# Substitutions in a nanobody against S-adenosylmethionine decarboxylase

The surface this nanobody covers on S-adenosylmethionine decarboxylase consists of two helical stretches and their neighboring loops. It mixes charged side chains, hydrophobic patches and exposed backbone.

Target sequence: MMNNWRELAADIIRQRLIVEGTLHSPFTAEQMTKYCSEITKVLNMTSVTAPVCNYDGDYGWCAYMHWKESGMHIYAWDERTPSFFSVDIYTCKYFEPSDAVEYTKNFFGEQLINIVWKE

Starting nanobody: EVQLVESGGGLVQPGGSLRLSCAASGFTIDDTTHIHWVRRAPGKGEELVARLNLFIRSTYYADSVKGRFTISADISKNTAYLQMNSLRVEDTAVYYCARERGGGPARNPLEVLGHWGQGTLVTVSS

The two are predicted to dock like this:
């Protein structure tokens, strides 16, 4: 399939970052709430609502964080060995990708097995 | 009401050292604060010199100052610092501290800055 990407609105800022990793133990609901709250501060974003966290009985916890600057989605697959998570960040306000990555590393500490990211 | 006041600039010989201070008022420097030092050399645009993210304790330095400059903050004094060692003539500039603004679109690291100090002049000359 050919890539048809072209800028339809080059004046609109759209910064994206995907951060993914594997964990020795599952990404819990308590951790997701804390992660959403802290990364909002780390990236200097403005919360619109409290984090929305839900459990999908087939996969694991997921979360949505709404910022004035757009937001973030998190999905966890806690039935896997090792556990896997994916974080999608999308904003109109510049943030340093390394801040998000370094925060994520620090948040999980020794729970983290591997981490990767893509802009 | 938000203010940032730089001090500590002056005339220094090459190889010398200076410590710049950035006293904050109207807000508290805390773990949500990103402090930046930006300089403007004569006839040049703004250059991001150093950045501190207190939450993750991460720093950024421009390649031109890496190993010579150190950014820090003292939360109890509500003040940020830039320690400048091994100064060169090329470091001559007005130095500003700045913090990120709350919201709104921003394309790059300089556009996120919403509150700037008035600047302090550093002159490195024999």

All structures and outcomes here come from computational prediction, so real binding may differ. Numbering runs sequentially along each chain, without an antibody scheme. Every substitution is made in the best nanobody so far, which I call the template, within its binding loops CDR1, CDR2 and CDR3.

## Round 1: Ala106 to Gly

With Ala106 changed to Gly, the nanobody is predicted to bind about as before. This CDR3 residue makes backbone hydrogen bonds to the backbone of target Cys92 and Tyr94, and these survive removal of the methyl group. The starting design remains the template.

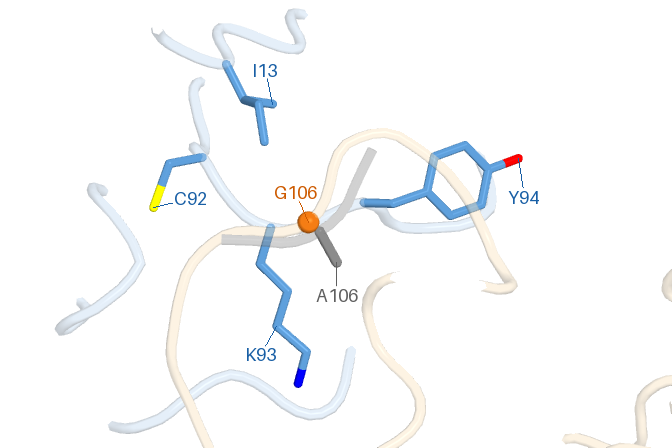
Ala106 to Gly, with the old side chain in gray, the new residue in orange and target Ile13, Cys92, Lys93 and Tyr94 in blue. Each close-up shows one of several predicted models, with close polar atoms joined by dashes; the discussion ignores those that don't recur across predictions.

## Round 2: Thr32 to Asp, Gly102 to Ser, Ala106 to Gly

Against the template, this trio is expected to win on binding. In CDR1, Asp32 trades threonine's contact with target Lys41 for a faint one with Asn44. In CDR3, Ser102 hydrogen bonds to target Thr46, which glycine only grazes, and the neighboring Gly103 backbone gains a bond to target Glu69. Gly106 keeps its backbone pairing.

The new CDR3 bonds are a plausible cause, although serine is never tested alone. All three substitutions carry forward.

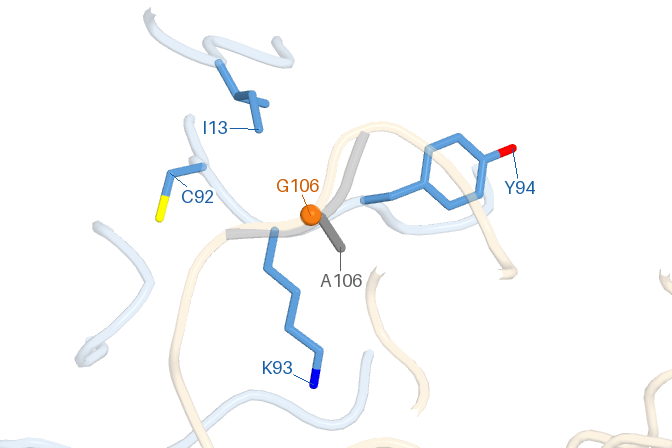
Ala106 to Gly beside target Ile13, Cys92, Lys93 and Tyr94.

## Round 3: Asp32 to Trp, Val112 to Tyr

This variant's predicted affinity is far lower than the template's. Beforehand, Asp32 skims target Asn44, and Val112 in CDR3 rests against target Lys93 and Tyr94. Large aromatic rings may not fit, but the variant cannot be placed reliably, so the cause stays open.

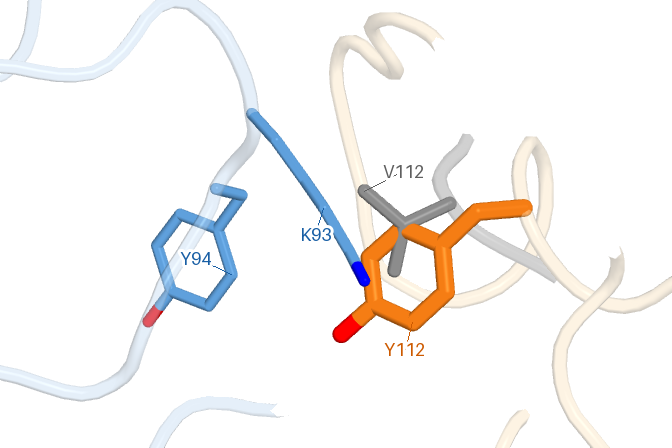
Val112 to Tyr beside target Lys93 and Tyr94.

## Round 4: Gly103 to Leu, Asn108 to Val

As far as modelled binding goes, this CDR3 pair is highly detrimental. In the template, the Gly103 backbone bonds to target Glu69, while Asn108 brushes target Tyr94. No dependable complex emerges for the variant. Perhaps the loop needs a backbone shape that glycine adopts more easily, though either substitution could be responsible.

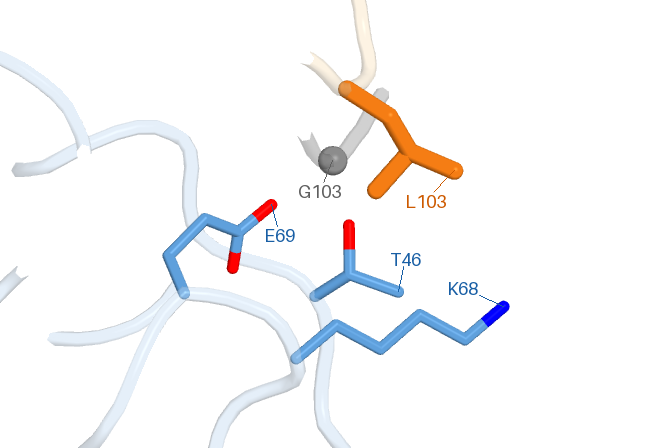
Gly103 to Leu near target Thr46, Lys68 and Glu69.

## Round 5: Phe55 to Ala

It seems that Phe55 to Ala is unfavorable to predicted binding. The CDR2 ring lies across target Glu38, Lys41, Val42 and Tyr103, bridging both helices, whereas alanine reaches only Val42. The CDR3 bonds to target Thr46 and Glu69 also disappear. The ring probably buries surface that a methyl group cannot cover.

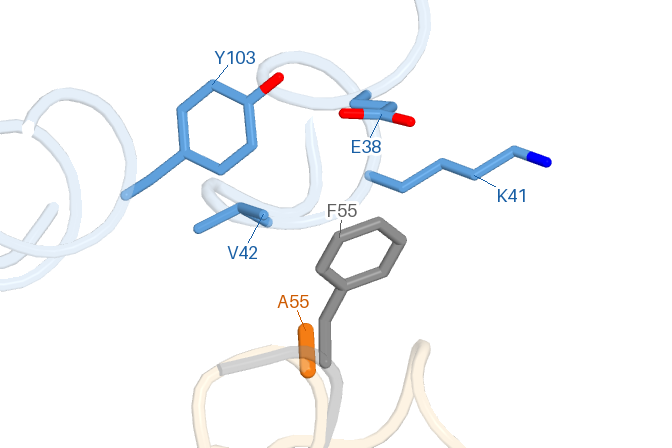
Phe55 to Ala with target Glu38, Lys41, Val42 and Tyr103.

## Round 6: Asn108 to Trp

If we change Asn108 to Trp, we see looser binding in the prediction. Like asparagine, tryptophan makes only glancing contact with target Tyr94, so its bulk adds no useful packing. The contacts do not explain the decline, and the round 2 template stays.

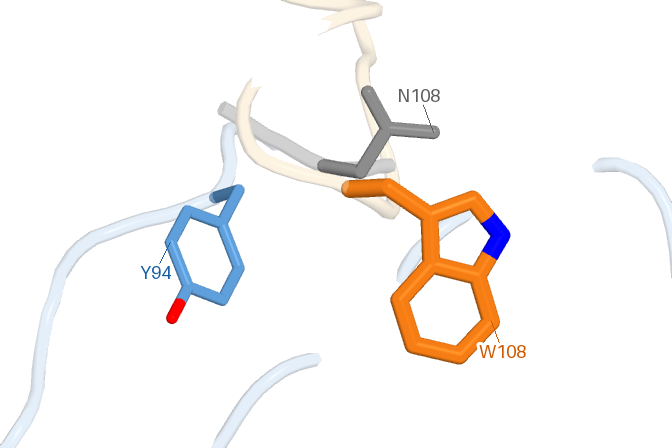
Asn108 to Trp beside target Tyr94.

## Round 7: Ser58 to Lys, Pro105 to Ala

Carrying this pair, the nanobody is predicted to bind more readily. Ser58 in CDR2 hydrogen bonds to target Asp99. The longer, positive lysine bonds to target Ser98 and forms salt bridges with Asp99 and Glu102. In CDR3, position 105 touches target Cys92 as either proline or alanine.

Matching the acidic helix with a positive charge is the likelier explanation, but the two effects are not separated. Both substitutions join the template.

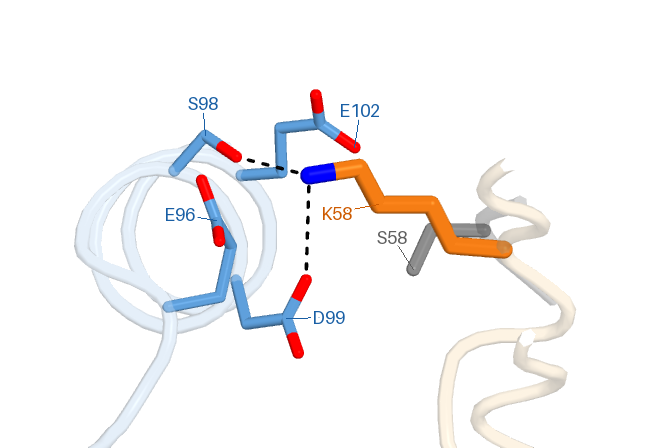
Ser58 to Lys with target Glu96, Ser98, Asp99 and Glu102.

## Round 8: Pro109 to Tyr

Pro109 to Tyr likely beats the template on computed binding. Proline at this CDR3 position contacts only target Tyr94. Tyrosine extends along target Tyr94, Phe95 and Glu96 and hydrogen bonds to the Glu96 backbone.

A broad ring with a polar tip appears to suit this loop, enough to outweigh losing the bond from binder Arg101 to target Lys93 and the contact of binder Val112 with target Tyr94. Tyr109 carries forward.

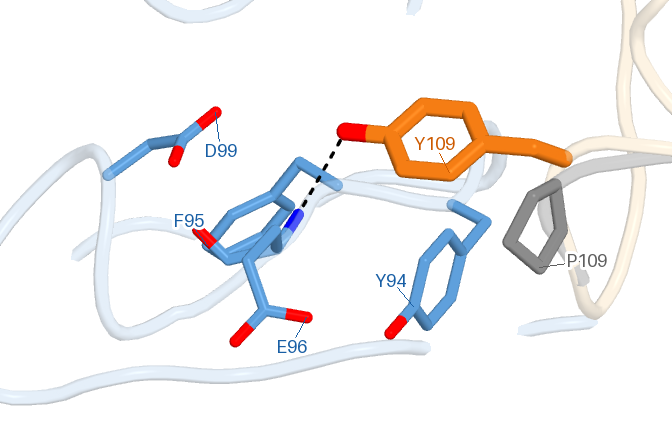
Pro109 to Tyr with target Tyr94, Phe95, Glu96 and Asp99.

## Round 9: Asn53 to Lys, Glu100 to Tyr, Tyr109 to Leu

Predicted affinity for this variant is far below the template's. Asn53 in CDR2 normally bonds to target Asp99 and the Val42 backbone, while Glu100 in CDR3 bonds to target Asn44 and pairs with Lys93. Replacing both along with the Tyr109 ring probably strips out several anchors, but the new complex is too uncertain to interpret.

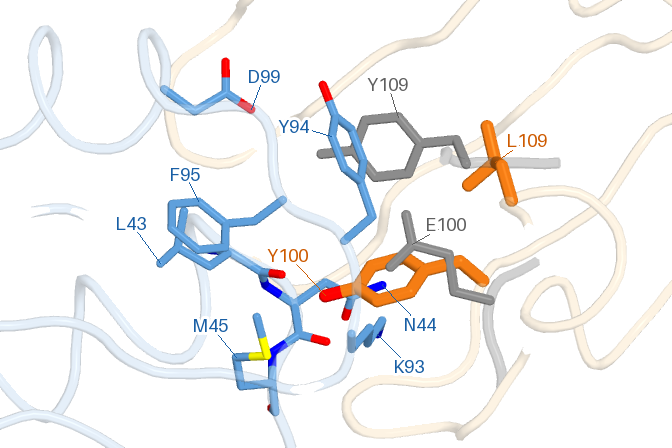
Glu100 to Tyr and Tyr109 to Leu, overlaid on the earlier design's pose, near target Asn44, Lys93, Tyr94 and Phe95.

## Round 10: Gly106 to Ala, Tyr109 to Arg, Val112 to Leu

For predicted binding, this combination is strongly detrimental. Arg109 forms a salt bridge with target Glu96 and bonds to Tyr94, but gives up Phe95 and the Glu96 backbone. Ala106 loses the bond to target Cys92, while Leu112 adds contact with target Tyr94. Since alanine and glycine tie in round 1, positions 109 and 112 are the likelier culprits.

CDR1 also loses its hold: Asp32 no longer bonds to target Asn44, and Thr33 leaves target Lys41.

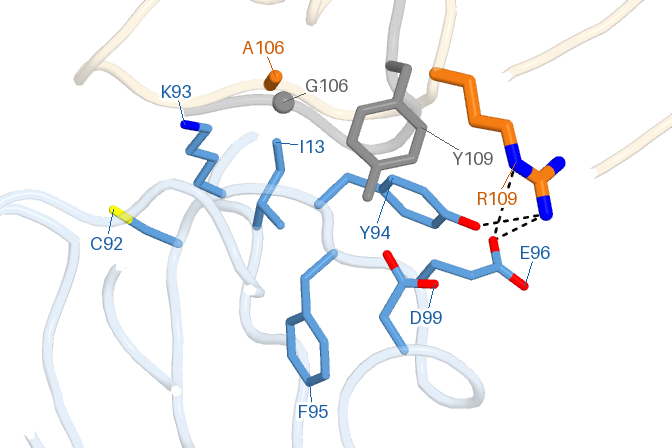
Tyr109 to Arg and Gly106 to Ala with target Cys92, Tyr94, Phe95 and Glu96.

## Round 11: His34 to Ala, Arg101 to Tyr

Placed in the template, this pair seems unfavorable to modelled binding. His34 in CDR1 bonds to the target's Val42 backbone and sits against Leu43 and Asn44, whereas alanine makes no lasting contact. Binder Asp32 also loses its bond to target Asn44. Tyr101 in CDR3 gains a backbone bond to target Lys93, which apparently does not compensate.

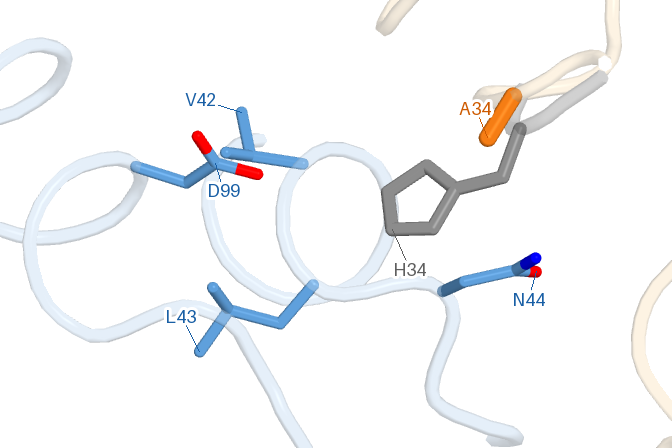
His34 to Ala with target Val42, Leu43, Asn44 and Asp99.

## Round 12: Gly104 to Phe, Asn108 to Ile, Val112 to Leu

If we introduce these three, we can expect much looser binding. Phe104 settles against target Cys92 and Leu112 reaches target Tyr94, while Ile108 has no stable partner. The CDR1 contacts lost in round 10 vanish again. Extra bulk in CDR3 may shift how the whole nanobody sits.

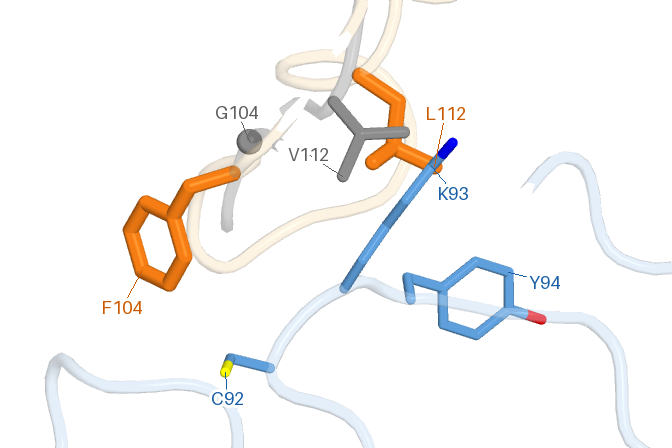
Gly104 to Phe and Val112 to Leu with target Cys92, Lys93 and Tyr94.

## Round 13: Ile56 to His

With Ile56 changed to His, the nanobody is predicted to bind far less readily. This CDR2 isoleucine nestles against target Val42, Asp99 and Tyr103. Histidine loses the Asp99 contact, and the same CDR1 losses follow. A flat, polar ring probably fits this largely hydrophobic spot less well than a branched aliphatic chain.

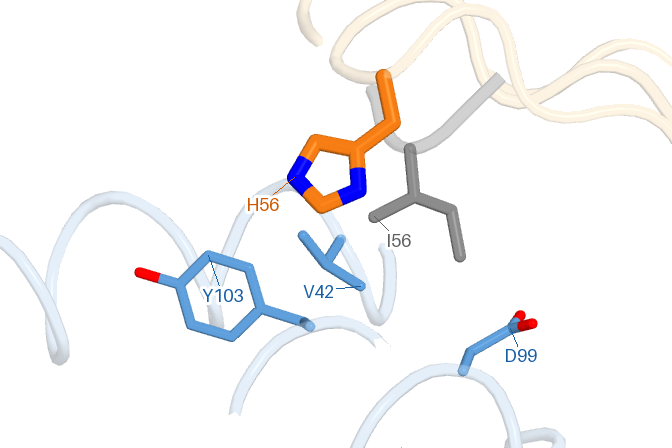
Ile56 to His with target Val42, Asp99 and Tyr103.

## Round 14: His34 to Ile, Ile56 to Tyr

Against the template, this pair is expected to lose heavily on binding. Ile34 touches target Asn44, but its side chain cannot hydrogen bond to the Val42 backbone. Tyr56 gains a bond to target Asn106 yet, like histidine, loses Asp99. Binder Asp32 swaps target Asn44 for a salt bridge with Lys41, from which binder Thr33 detaches. Both substitutions may contribute.

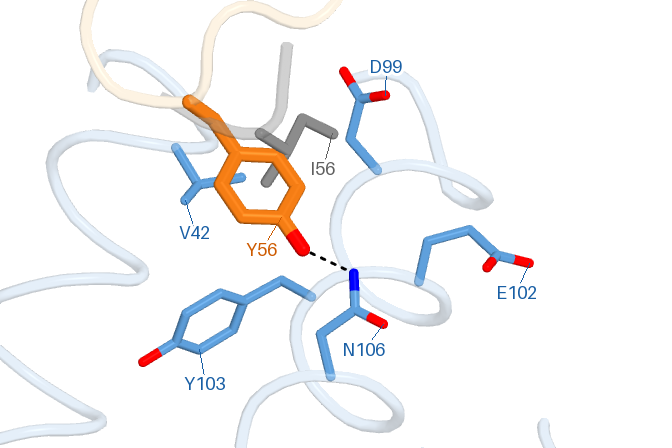
Ile56 to Tyr with target Val42, Asp99, Tyr103 and Asn106.

## Round 15: Ile56 to Pro, Gly104 to Asp, Tyr109 to Phe

This variant's computed affinity is much lower than the template's. Pro56 retains only target Val42, and Asp104 merely skirts target Glu69 and Lys93. Phe109, lacking the hydroxyl, loses the bond to target Glu96 as well as contact with Phe95. The CDR1 losses recur. Thinner packing at 56 and 109 is a reasonable guess at the cause.

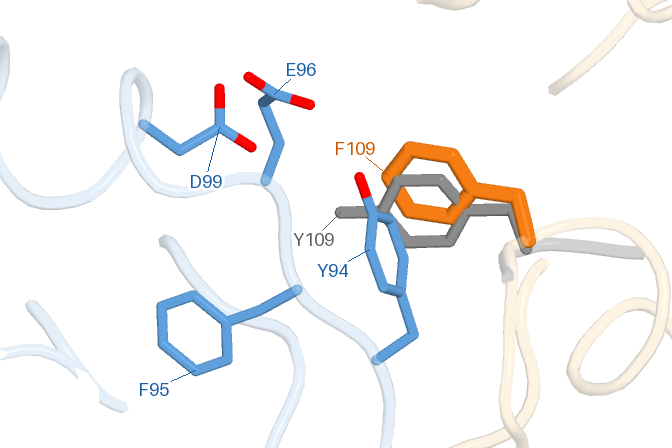
Tyr109 to Phe with target Tyr94, Phe95, Glu96 and Asp99.

## Round 16: Ala105 to Leu, Gly106 to Tyr

As far as predicted binding goes, this pair is very damaging. Leu105 contacts target Cys92 just as alanine does. Tyr106 leans on target Lys93 but loses the backbone bond to Tyr94, and CDR1 slips again. Glycine and alanine can each support the full backbone pairing, so a large side chain may distort it.

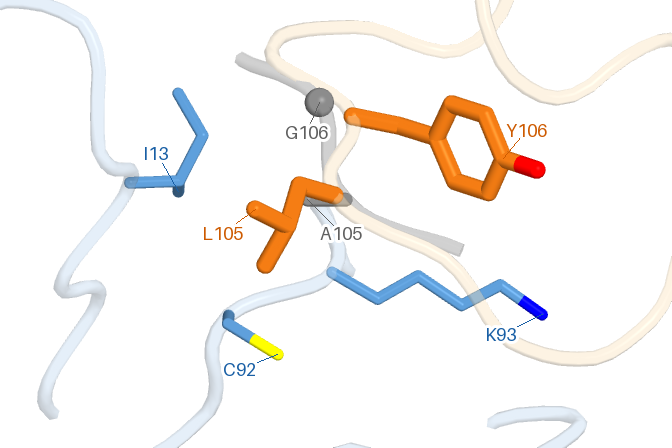
Gly106 to Tyr and Ala105 to Leu with target Ile13, Cys92 and Lys93.

## Round 17: Arg101 to Lys, Arg107 to Val, Asn108 to Leu

These CDR3 substitutions appear highly unfavorable to modelled binding. Arg107 bonds to the target's Ala10 backbone and lies against Ile13, whereas the short valine contacts only Asp11. Lys101 gains a backbone bond to target Lys93, and Leu108 hardly reaches target Ile13. Losing arginine's reach may matter, as may the repeated CDR1 losses.

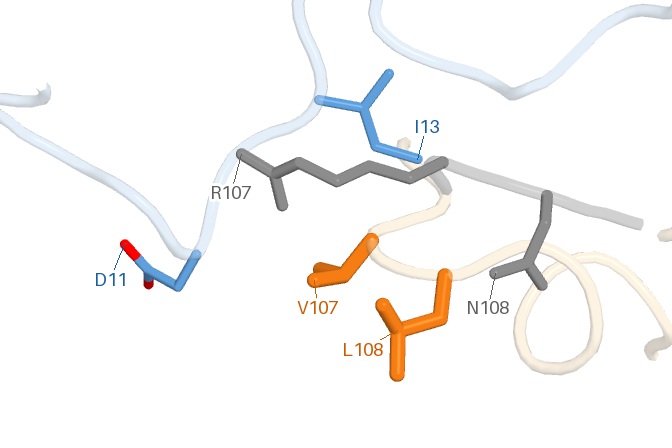
Arg107 to Val and Asn108 to Leu near target Asp11 and Ile13, with the old binder overlaid on the new pose.

## Round 18: Glu100 to Lys

If we change Glu100 to Lys, the prediction is much looser binding. Glutamate hydrogen bonds to target Asn44 and forms a salt bridge with Lys93. Lysine instead bonds to the backbone of target Leu43 and Tyr94, but puts a positive charge beside Lys93, which is probably costly. The usual CDR1 contacts go too, though they accompany so many different substitutions that they say little about this one.

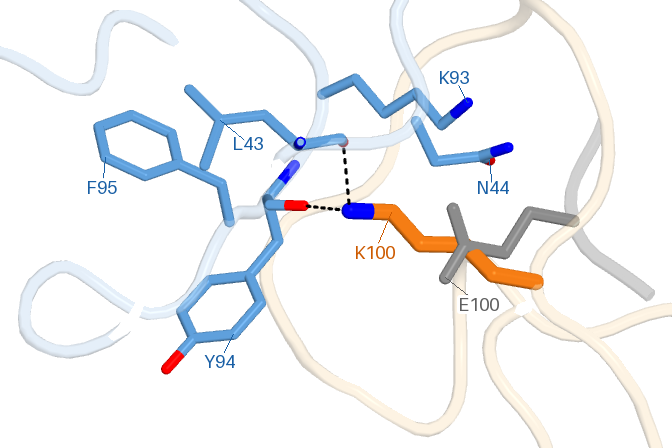
Glu100 to Lys with target Leu43, Asn44, Lys93 and Tyr94.

## What this target wants from a binder

The best design is the round 8 template, predicted to bind far better than the start. It carries Thr32 to Asp, Ser58 to Lys, Gly102 to Ser, Pro105 to Ala, Ala106 to Gly and Pro109 to Tyr.

Final nanobody: EVQLVESGGGLVQPGGSLRLSCAASGFTIDDDTHIHWVRRAPGKGEELVARLNLFIRKTYYADSVKGRFTISADISKNTAYLQMNSLRVEDTAVYYCARERSGGAGRNYLEVLGHWGQGTLVTVSS

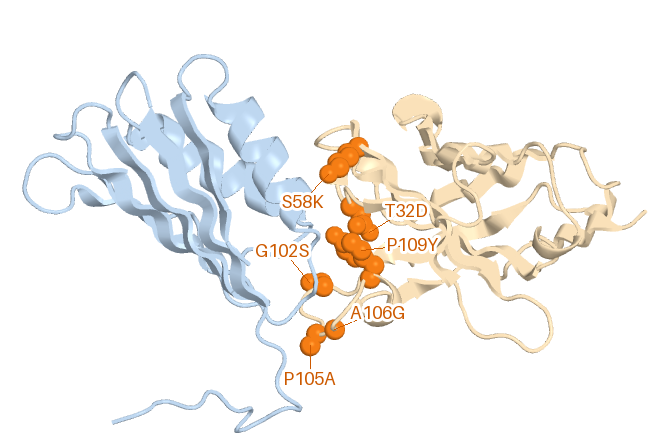
The final complex, with the target pale blue, the binder pale orange and side chains that differ from the start as orange spheres.

Single substitutions give the clearest lessons. The predictions favor hydrophobic Phe55 and Ile56 over target Val42 and Tyr103, acidic Glu100 beside target Lys93, and Tyr109 along the target loop from Tyr94 to Glu96.

With less certainty, because the evidence comes from combinations, they favor positive Lys58 by the acidic helix, hydrogen bonding side chains at binder positions 34, 53 and 102, and the long Arg107. Small residues at binder positions 103 to 106 seem to suit the stretch that bonds to the target through its backbone.

The predictions argue against reversing the binder's charge at 100, shrinking 55, putting a ring at 56 or tryptophan at 108, and adding CDR3 bulk where it displaces existing hydrogen bonds.